The target is 50S ribosomal protein L13: MTIIKTHTGTVITKDGPQVKKLHQTVRMWVVGKNEFYHKGTGRRHFAENTRRRLLLDTIKPIGVKHV

The starting antibody Fv, numbered sequentially along each chain: VH: QVQLQESGPGLVKPSETLSLTCTVSGGSSSGRISHWGWIRQPPGKGLEWIGSIETSGFTEYNPSLKSRVTISVDTSKNQFSLKMNSMTAADTAVYYCARIEIIRLGDDDSRETAVFQYWGQGTLVTVSS VL: QSALTQPPSVSGAPGQRVAISCTGSSAGNFEHSDFHWYQQLPRTAPKLLIYGNDRRPSGVPDRFSGSQSGTSASLVITGLQPEDEADYFCQSFDISLEADVFGTGTKVTVL

This is the structural model for those sequences.
């Protein structure tokens, strides 16, 4: 089963900000394999450092668009 | 070299609370976020994850145990602990503490994975009157 | 409720190949996480054997290999040796439950 991405958000990486597609669970935003961010803080789950972060105030729904 | 040691009582009476502490020694002691877990194994049976905690206080619990488990961390002592209420004979098991290690799978930091890399030797907890 | 199902036991003669499957009860719960494998010798703590589906830690012989296909993971032991007689557990992370899950475990018997 493929999980549909519902939002976008900006992740700060070592190489600068990157826009990512997200879906969510109860307490996390999920970008991809082993890349989960806590909804309360934007900190990455299972990370020892805090450089990689999801900027919570950049999260926006993916709109359905008609061209 | 990271080492973990469980400590606490080996015998608990039914309905009482189990309290275990894991002391972490060796390895790097940094101000970074660290991750730890508790796993148990009833005699002759498989491994059951109880819960995990990171330095920030973010916790996760096995849904089947969540109502009676609390995991906490004391970073100033390099310790983390397990409390489990309402113990029964079914909770008799070897209890392990473990450190979760983050391993980089490539040059990109988006390619990391988390494993139970360092384990304590385990402590048998028997629930008996 | 999530489960990783493994066969209860497998056996082989020395030198033979055995394989251990690890299958999630719900296909979507584990697709965002890697599978890991642990070896548990009698009366010892588990030891990491395979991580990231197919990677070996230093000191693990290359007769141990892992793979993932779809919602399942597999551990293969080739050139089976008497010291490989142990319990083997897969493990992954169920993102929907926010929970680590160990497999049901497989006893490997060397005949």
């Amino acid at each position: 089963m493929t999980i549909i991405k519902t939002h976008t958000g900006t992740v700060i990486t070592k190489d600068g900000p990157q826009v990512k597609k997200l879906h969510q669970t109860v307490r996390m935003w999920v970008v991809g394999k082993n890349e989960f961010y806590h909804k309360g803080t934007g900190r990455r789950h299972f990370a020892e450092n805090t450089r990689r972060r999801l900027l919570l105030d950049t999260i926006k729904p993916i709109g359905v668009k008609h061209v | 070299q990271v080492q973990l040691q469980e400590s606490g009582p080996g015998l608990v009476k039914p309905s009482e609370t189990l309290s275990l502490t894991c002391t972490v020694s060796g390895g790097s002691s940094s101000g970074r976020i660290s991750h730890w877990g508790w796993i148990r194994q009833p005699p002759g049976k498989g491994l059951e994850w109880i819960g995990s905690i990171e330095t920030s206080g973010f916790t996760e619990y096995n849904p089947s145990l969540k109502s009676r488990v609390t995991i906490s961390v004391d970073t100033s002592k390099n310790q983390f602990s397990l409390k489990m209420n309402s113990m029964t004979a079914a909770d008799t098991a070897v209890y392990y503490c473990a450190r979760i290690e983050i391993i980089r799978l490539g040059d990109d930091d988006s390619r990391e994975t988390a494993v139970f890399q360092y384990w304590g030797q385990g402590t048998l907890v028997t629930v008996s009157s | 409720q999530s489960a990783l199902t493994q066969p209860p036991s497998v056996s082989g003669a020395p030198g033979q190949r055995v394989a251990i499957s690890c299958t999630g009860s719900s296909a979507g719960n584990f697709e965002h996480s890697d599978f890991h494998w642990y070896q548990q010798l009698p009366r010892t703590a588990p030891k990491l054997l395979i991580y990231g589906n197919d990677r070996r830690p230093s000191g693990v012989p290359d007769r141990f290999s892992g793979s993932q296909s779809g919602t399942s993971a597999s551990l293969v032991i080739t050139g089976l040796q008497p010291e490989d007689e142990a319990d083997y557990f897969c493990q992954s992370f169920d993102i929907s439950l926010e929970a680590d899950v160990f497999g049901t475990g497989t006893k490997v018997t060397v005949l």

All structures and outcomes here were predicted by computer, and none was measured at the bench.

## Candidate 1

VH S56A + S110R replaced two serines: VH Ser56 had grazed target Arg43, and VH Ser110 had hydrogen-bonded through its backbone to target Arg44. Predicted binding was weaker than for the starting design. VH Arg110 kept that bond but lay against target Arg52, suggesting charge repulsion, though neither replacement was tried alone.

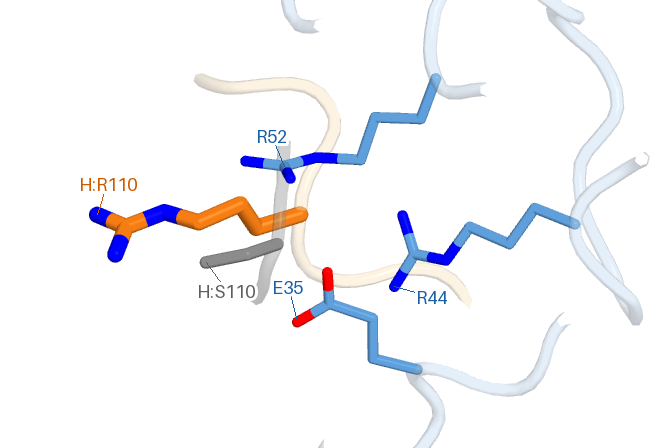
VH S110R near target Glu35, Arg44 and Arg52, with the old side chain gray, the new one orange and target residues blue. Here and below, any dashes link polar atoms that lie close in one sampled model; the text counts only contacts that most of the models share.

## Candidate 2

VH R111Y replaced a CDR-H3 arginine that had no lasting target contact. The variant was expected to bind better and became the working design. The tyrosine made no lasting contact either, although VH Ile33 gained packing against target Asn49. The contacts offered no direct explanation.

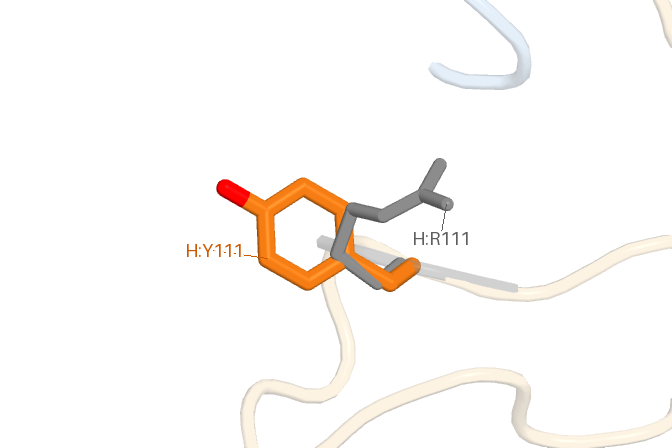
VH R111Y, with no target residue close enough to draw.

## Candidate 3

VH R32Y + F58N changed an arginine salt-bridged to target Glu48 and a phenylalanine nestled among target Arg27, Met28, His38 and His45. The pair was dropped, with far worse predicted binding. VH Tyr32 rested against target Glu48, while VH Asn58 only brushed target Arg43. Losing the charge pair, the aromatic packing or both probably accounted for the damage.

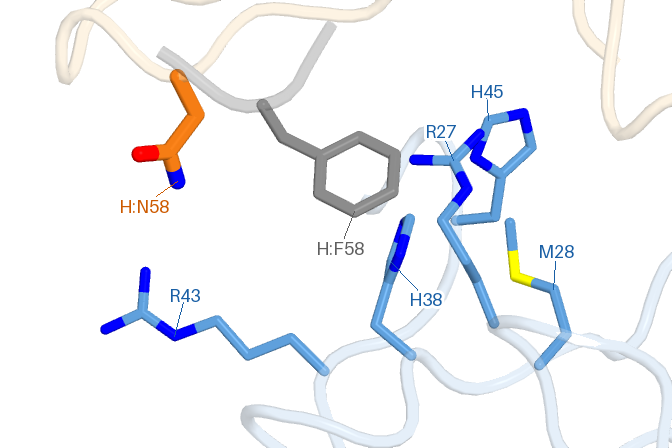
VH F58N with target Arg27, Met28, His38 and His45.

## Candidate 4

VH E112T replaced a CDR-H3 glutamate that formed a salt bridge with target Arg44 and a backbone hydrogen bond to target Asn34. It was predicted to make a better binder and was carried forward. Threonine kept the backbone bond and hydrogen-bonded to the arginine, so a small polar group apparently sufficed. Elsewhere, VH Arg104 gained a salt bridge to target Glu48, while VH Phe58 lost much of its packing.

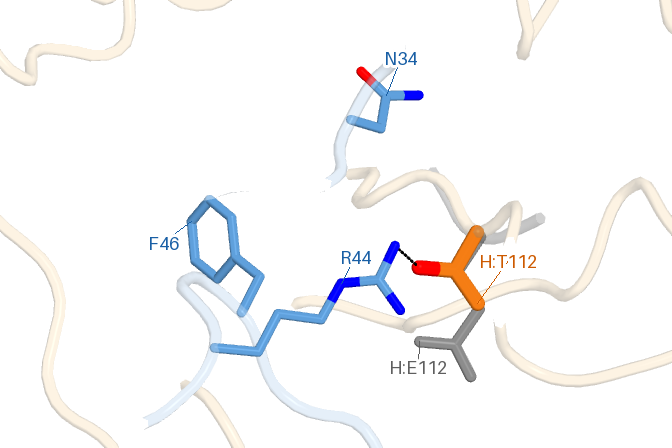
VH E112T beside target Asn34, Arg44 and Phe46.

## Candidate 5

VH Y111S removed a ring that now skimmed target Lys33, Asn34 and Arg44. The modelled complex was about as tight as before, so tyrosine stayed. Serine found no stable partner, suggesting that the ring itself contributed little.

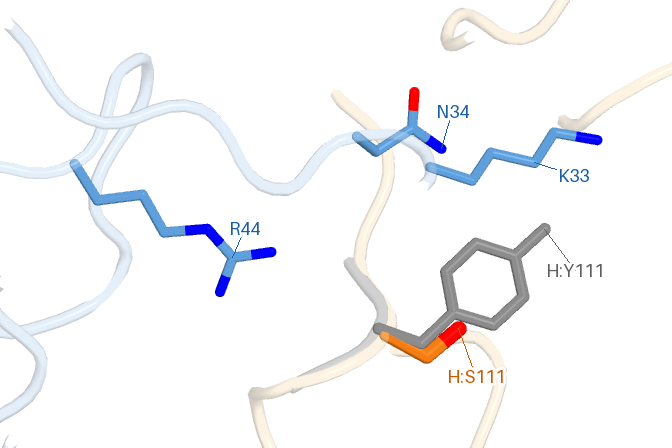
VH Y111S near target Lys33, Asn34 and Arg44.

## Candidate 6

VH I33V trimmed a CDR-H1 isoleucine lying along the target loop from Ala47 to Thr50. Computed binding strength seemed level with the working design, which was retained. Valine kept the main-chain hydrogen bond to target Glu48 and packed against it and Asn49, so the extra carbon appeared dispensable.

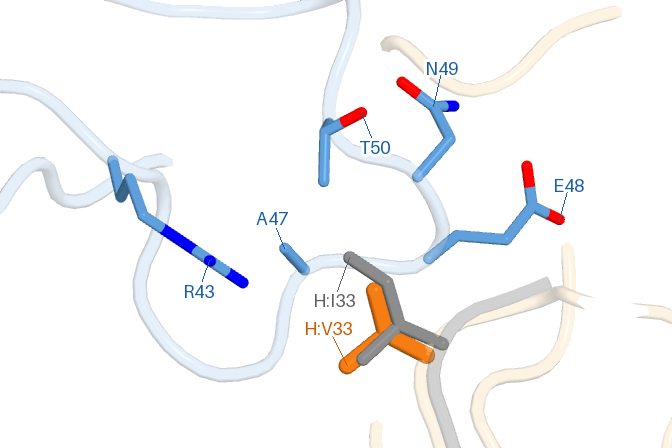
VH I33V along target Ala47, Glu48, Asn49 and Thr50.

## Candidate 7

VH E54R + VH F58M + VL F93W altered, respectively, a salt bridge to target Arg43, packing on target His38, and packing on target Phe36 and His45. The variant was expected to be far less able to bind and was discarded. VH Arg54 lay against target Glu48, VH Met58 lost steady contact, and VL Trp93 added contacts with target Met28 and Phe46. The lost salt bridge and VH ring may have outweighed those additions, but no replacement was isolated.

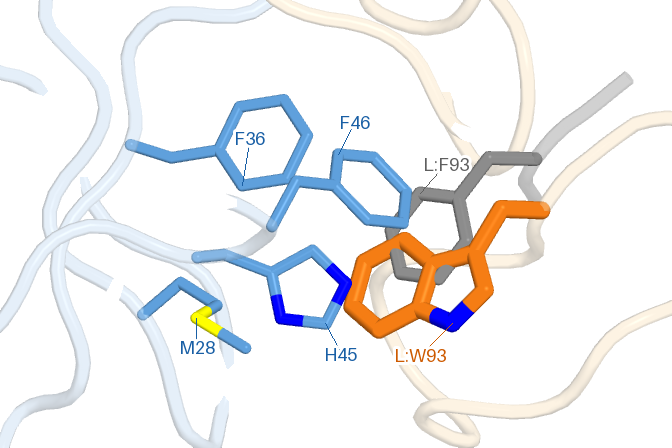
VL F93W among target Met28, Phe36, His45 and Phe46.

## Candidate 8

In VH S56Y + VH E60D + VL F30G, only the glutamate had held a steady contact, against target His45. The trio was kept, with better predicted binding. VH Asp60 formed a salt bridge with target Arg27 and a hydrogen bond to His45, VH Tyr56 grazed target Arg43 and Thr50, and VL Gly30 had no firm partner. The shorter acid may have fitted better, though credit could not be divided.

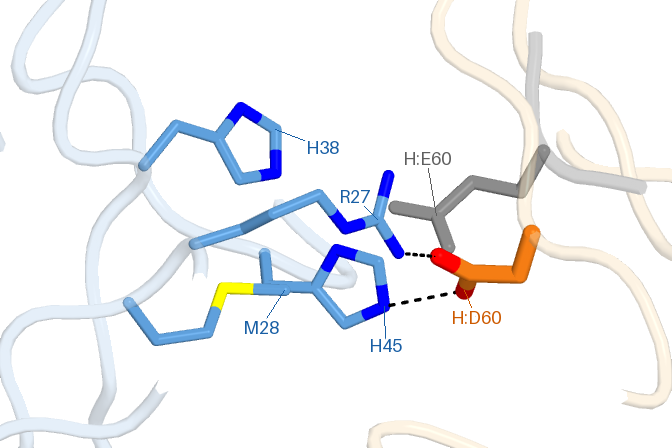
VH E60D with target Arg27, Met28, His38 and His45.

## Candidate 9

VL D100E lengthened a CDR-L3 aspartate that just reached target Phe46. Binding was predicted to be essentially unchanged, and aspartate stayed. Glutamate packed against the ring, but an acid presumably gained little from that nonpolar surface.

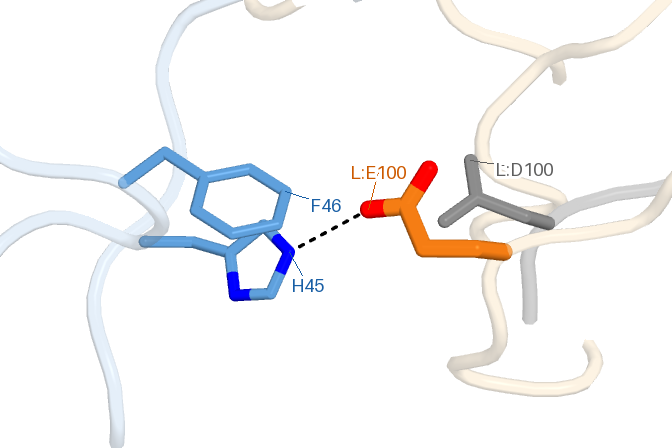
VL D100E beside target His45 and Phe46.

## Candidate 10

VH E54D + VL N53W changed a glutamate that by now had no steady contact and an asparagine that brushed target Lys33. The modelled complex was likely tighter, and both replacements entered the working design. VH Asp54 only grazed target His38, VL Trp53 had no persistent contact, and VH His35 gained packing on target Ala47. Any benefit was probably indirect, and its source remained unclear.

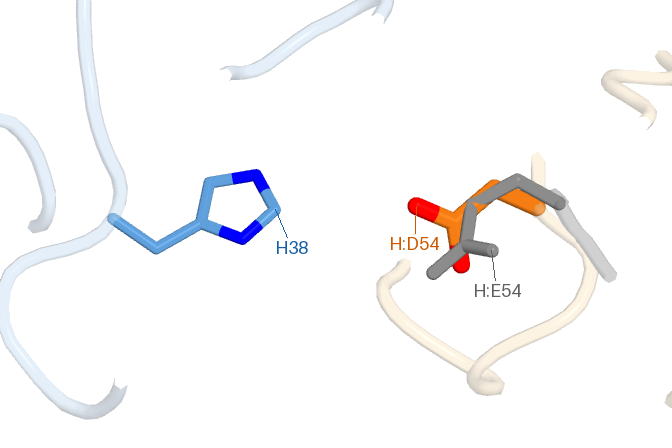
VH E54D near target His38.

## Candidate 11

VH Y111N replaced the tyrosine, now resting on target Asn34. Predicted affinity seemed level, so the working design stood. Asparagine hydrogen-bonded to that same residue while VH Thr112 lost its backbone bond to it, perhaps an even exchange.

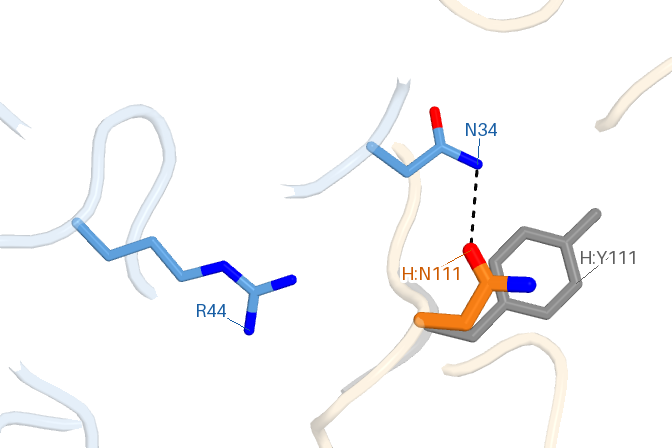
VH Y111N beside target Asn34 and Arg44.

## Candidate 12

VH Y56L + VL D100E changed a tyrosine now packed against target Arg43 and the aspartate skimming target Phe46. The variant was expected to bind less well and was set aside. VH Leu56 merely brushed target Thr50, while VL Glu100 again packed on target Phe46. Since VL D100E alone had been neutral in an earlier design, losing the aromatic face against arginine was the likelier cause.

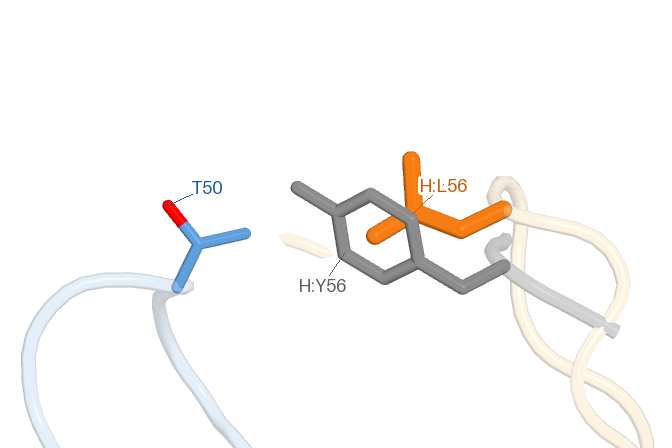
VH Y56L near target Thr50, with the old binder laid onto the new pose.

## Candidate 13

VL N29L replaced a CDR-L1 asparagine in glancing contact with target Met1. It was dropped for weaker predicted binding. Leucine found no partner, and over in VH, Tyr56 and Phe58 lost packing. A hydrophobic residue here may have disturbed the loop and shifted the docking.

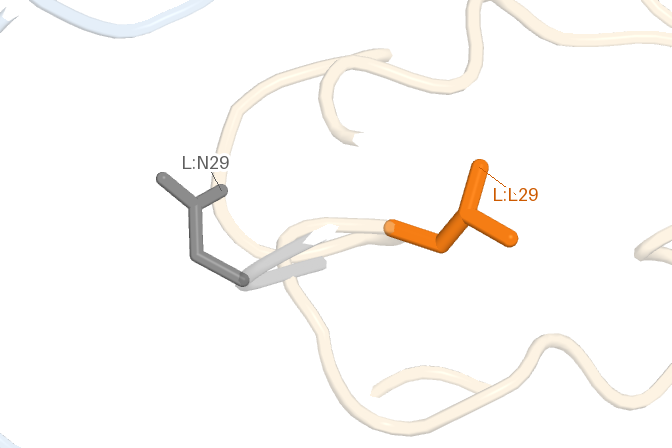
VL N29L, with the old binder overlaid on the new pose and no target residue within drawing range.

## Candidate 14

VL S96R replaced a CDR-L3 serine that lightly touched target Thr25. The binder was predicted to be no better or worse, and serine stayed. Arginine made the same marginal contact, suggesting a tolerant position at the rim.

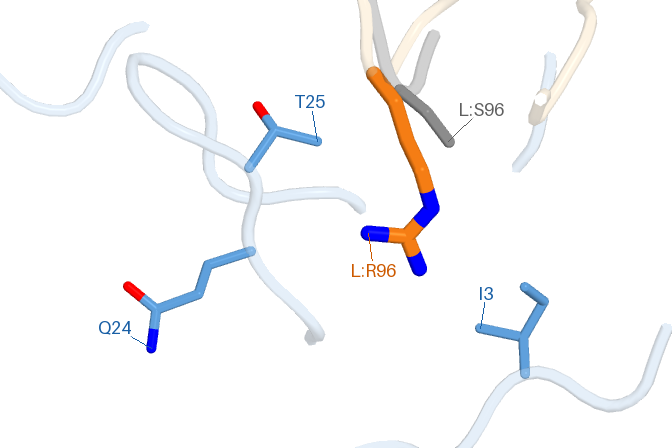
VL S96R near target Ile3, Gln24 and Thr25.

## Candidate 15

VH Y56K + D60E + D108L changed the tyrosine on target Arg43, the aspartate bonded to target Arg27 and His45, and an aspartate near target Lys14 and Asp15. The modelled complex was far looser, and the set was rejected. VH Glu60 kept the salt bridge, but VH Lys56 and Leu108 held no steady contacts. Lysine may have been repelled by target Arg43, although the three effects could not be separated.

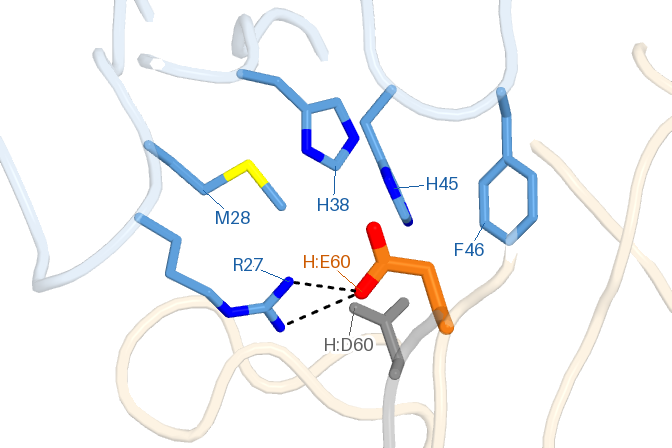
VH D60E with target Arg27, His38 and His45.

## Candidate 16

VH H35F + VH F58Q + VL S33E replaced a histidine on target Phe46 and Ala47, the phenylalanine among target Arg27, Met28, His38 and His45, and a serine bonded to target Lys33 and Asn34. Predicted affinity was far lower, so none was kept. VH Phe35 still packed but lacked histidine's hydrogen bond to the target Ala47 backbone, VH Gln58 held only target His38, and VL Glu33 contacted target Asn34 and Phe36. The missing ring at VH 58 was again a plausible contributor.

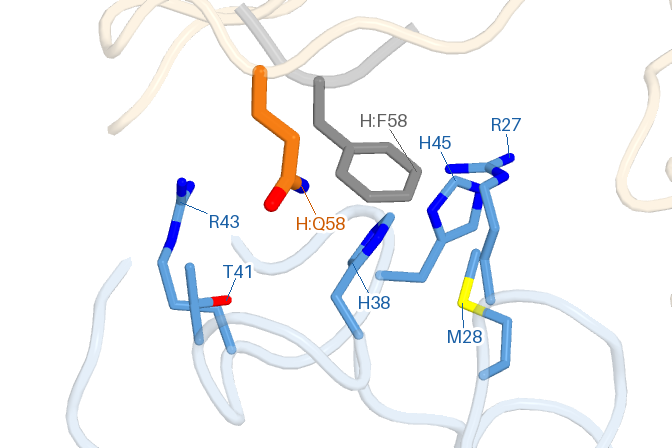
VH F58Q with target Arg27, Met28, His38 and His45.

## Candidate 17

VL G30V added a side chain where glycine had grazed target Met1. It was predicted to make a poorer binder, so glycine stayed. Valine brushed target Lys33, while VH Tyr56 and Phe58 lost packing. This loop may favor a small, flexible residue, consistent with the earlier gain that included VL F30G.

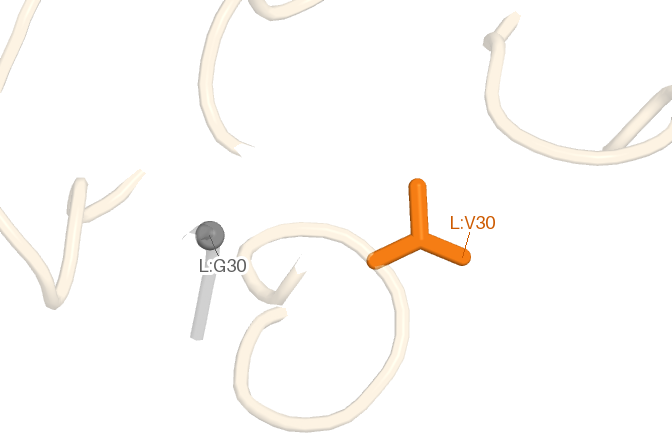
VL G30V, with the old binder overlaid on the new pose and no target residue near enough to show.

## What the predictions favor

The best design was candidate 10, predicted to bind far better than the start. It carried VH E54D + S56Y + E60D + R111Y + E112T and VL F30G + N53W.

Its sequence: VH: QVQLQESGPGLVKPSETLSLTCTVSGGSSSGRISHWGWIRQPPGKGLEWIGSIDTYGFTDYNPSLKSRVTISVDTSKNQFSLKMNSMTAADTAVYYCARIEIIRLGDDDSYTTAVFQYWGQGTLVTVSS VL: QSALTQPPSVSGAPGQRVAISCTGSSAGNGEHSDFHWYQQLPRTAPKLLIYGWDRRPSGVPDRFSGSQSGTSASLVITGLQPEDEADYFCQSFDISLEADVFGTGTKVTVL

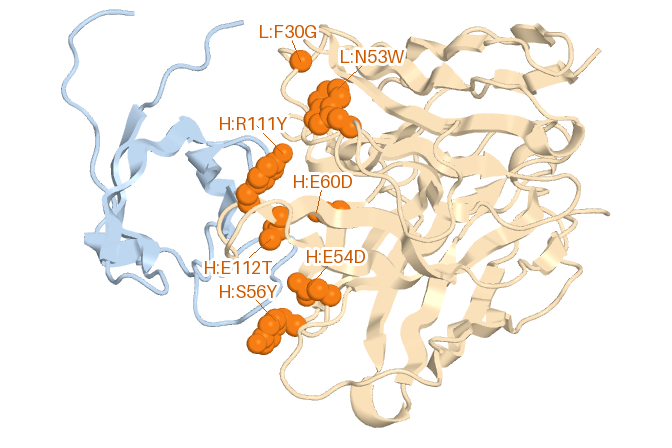
The final complex, with the target pale blue, the binder pale orange and side chains changed from the start as orange spheres.

The predictions favor aromatic and acidic side chains against this arginine-rich surface. In CDR-H2, that means VH Tyr56 on target Arg43, VH Phe58 among target Arg27, Met28, His38 and His45, and VH Asp60 paired with target Arg27, which VL Glu98 also engages. In CDR-H3, VH Asp109 pairs with target Arg51 and Arg52, and VH Arg104 with target Glu48. An acid is not always preferred: beside target Arg44, neutral VH Thr112 outperformed glutamate.

Target Phe36 and Phe46 are covered by rings and nonpolar groups from VH His35, Ile102 and Ala114 and VL Phe93 and Ile95. VH 111 accepts tyrosine, serine or asparagine about equally, whereas arginine fared worse than tyrosine.

The predictions disfavor leucine at VL 29 and valine at VL 30. Less certainly, because the evidence came from combined replacements, they also argue against positive charge at VH 54, 56 or 110 and against removing the rings at VH 56 and 58.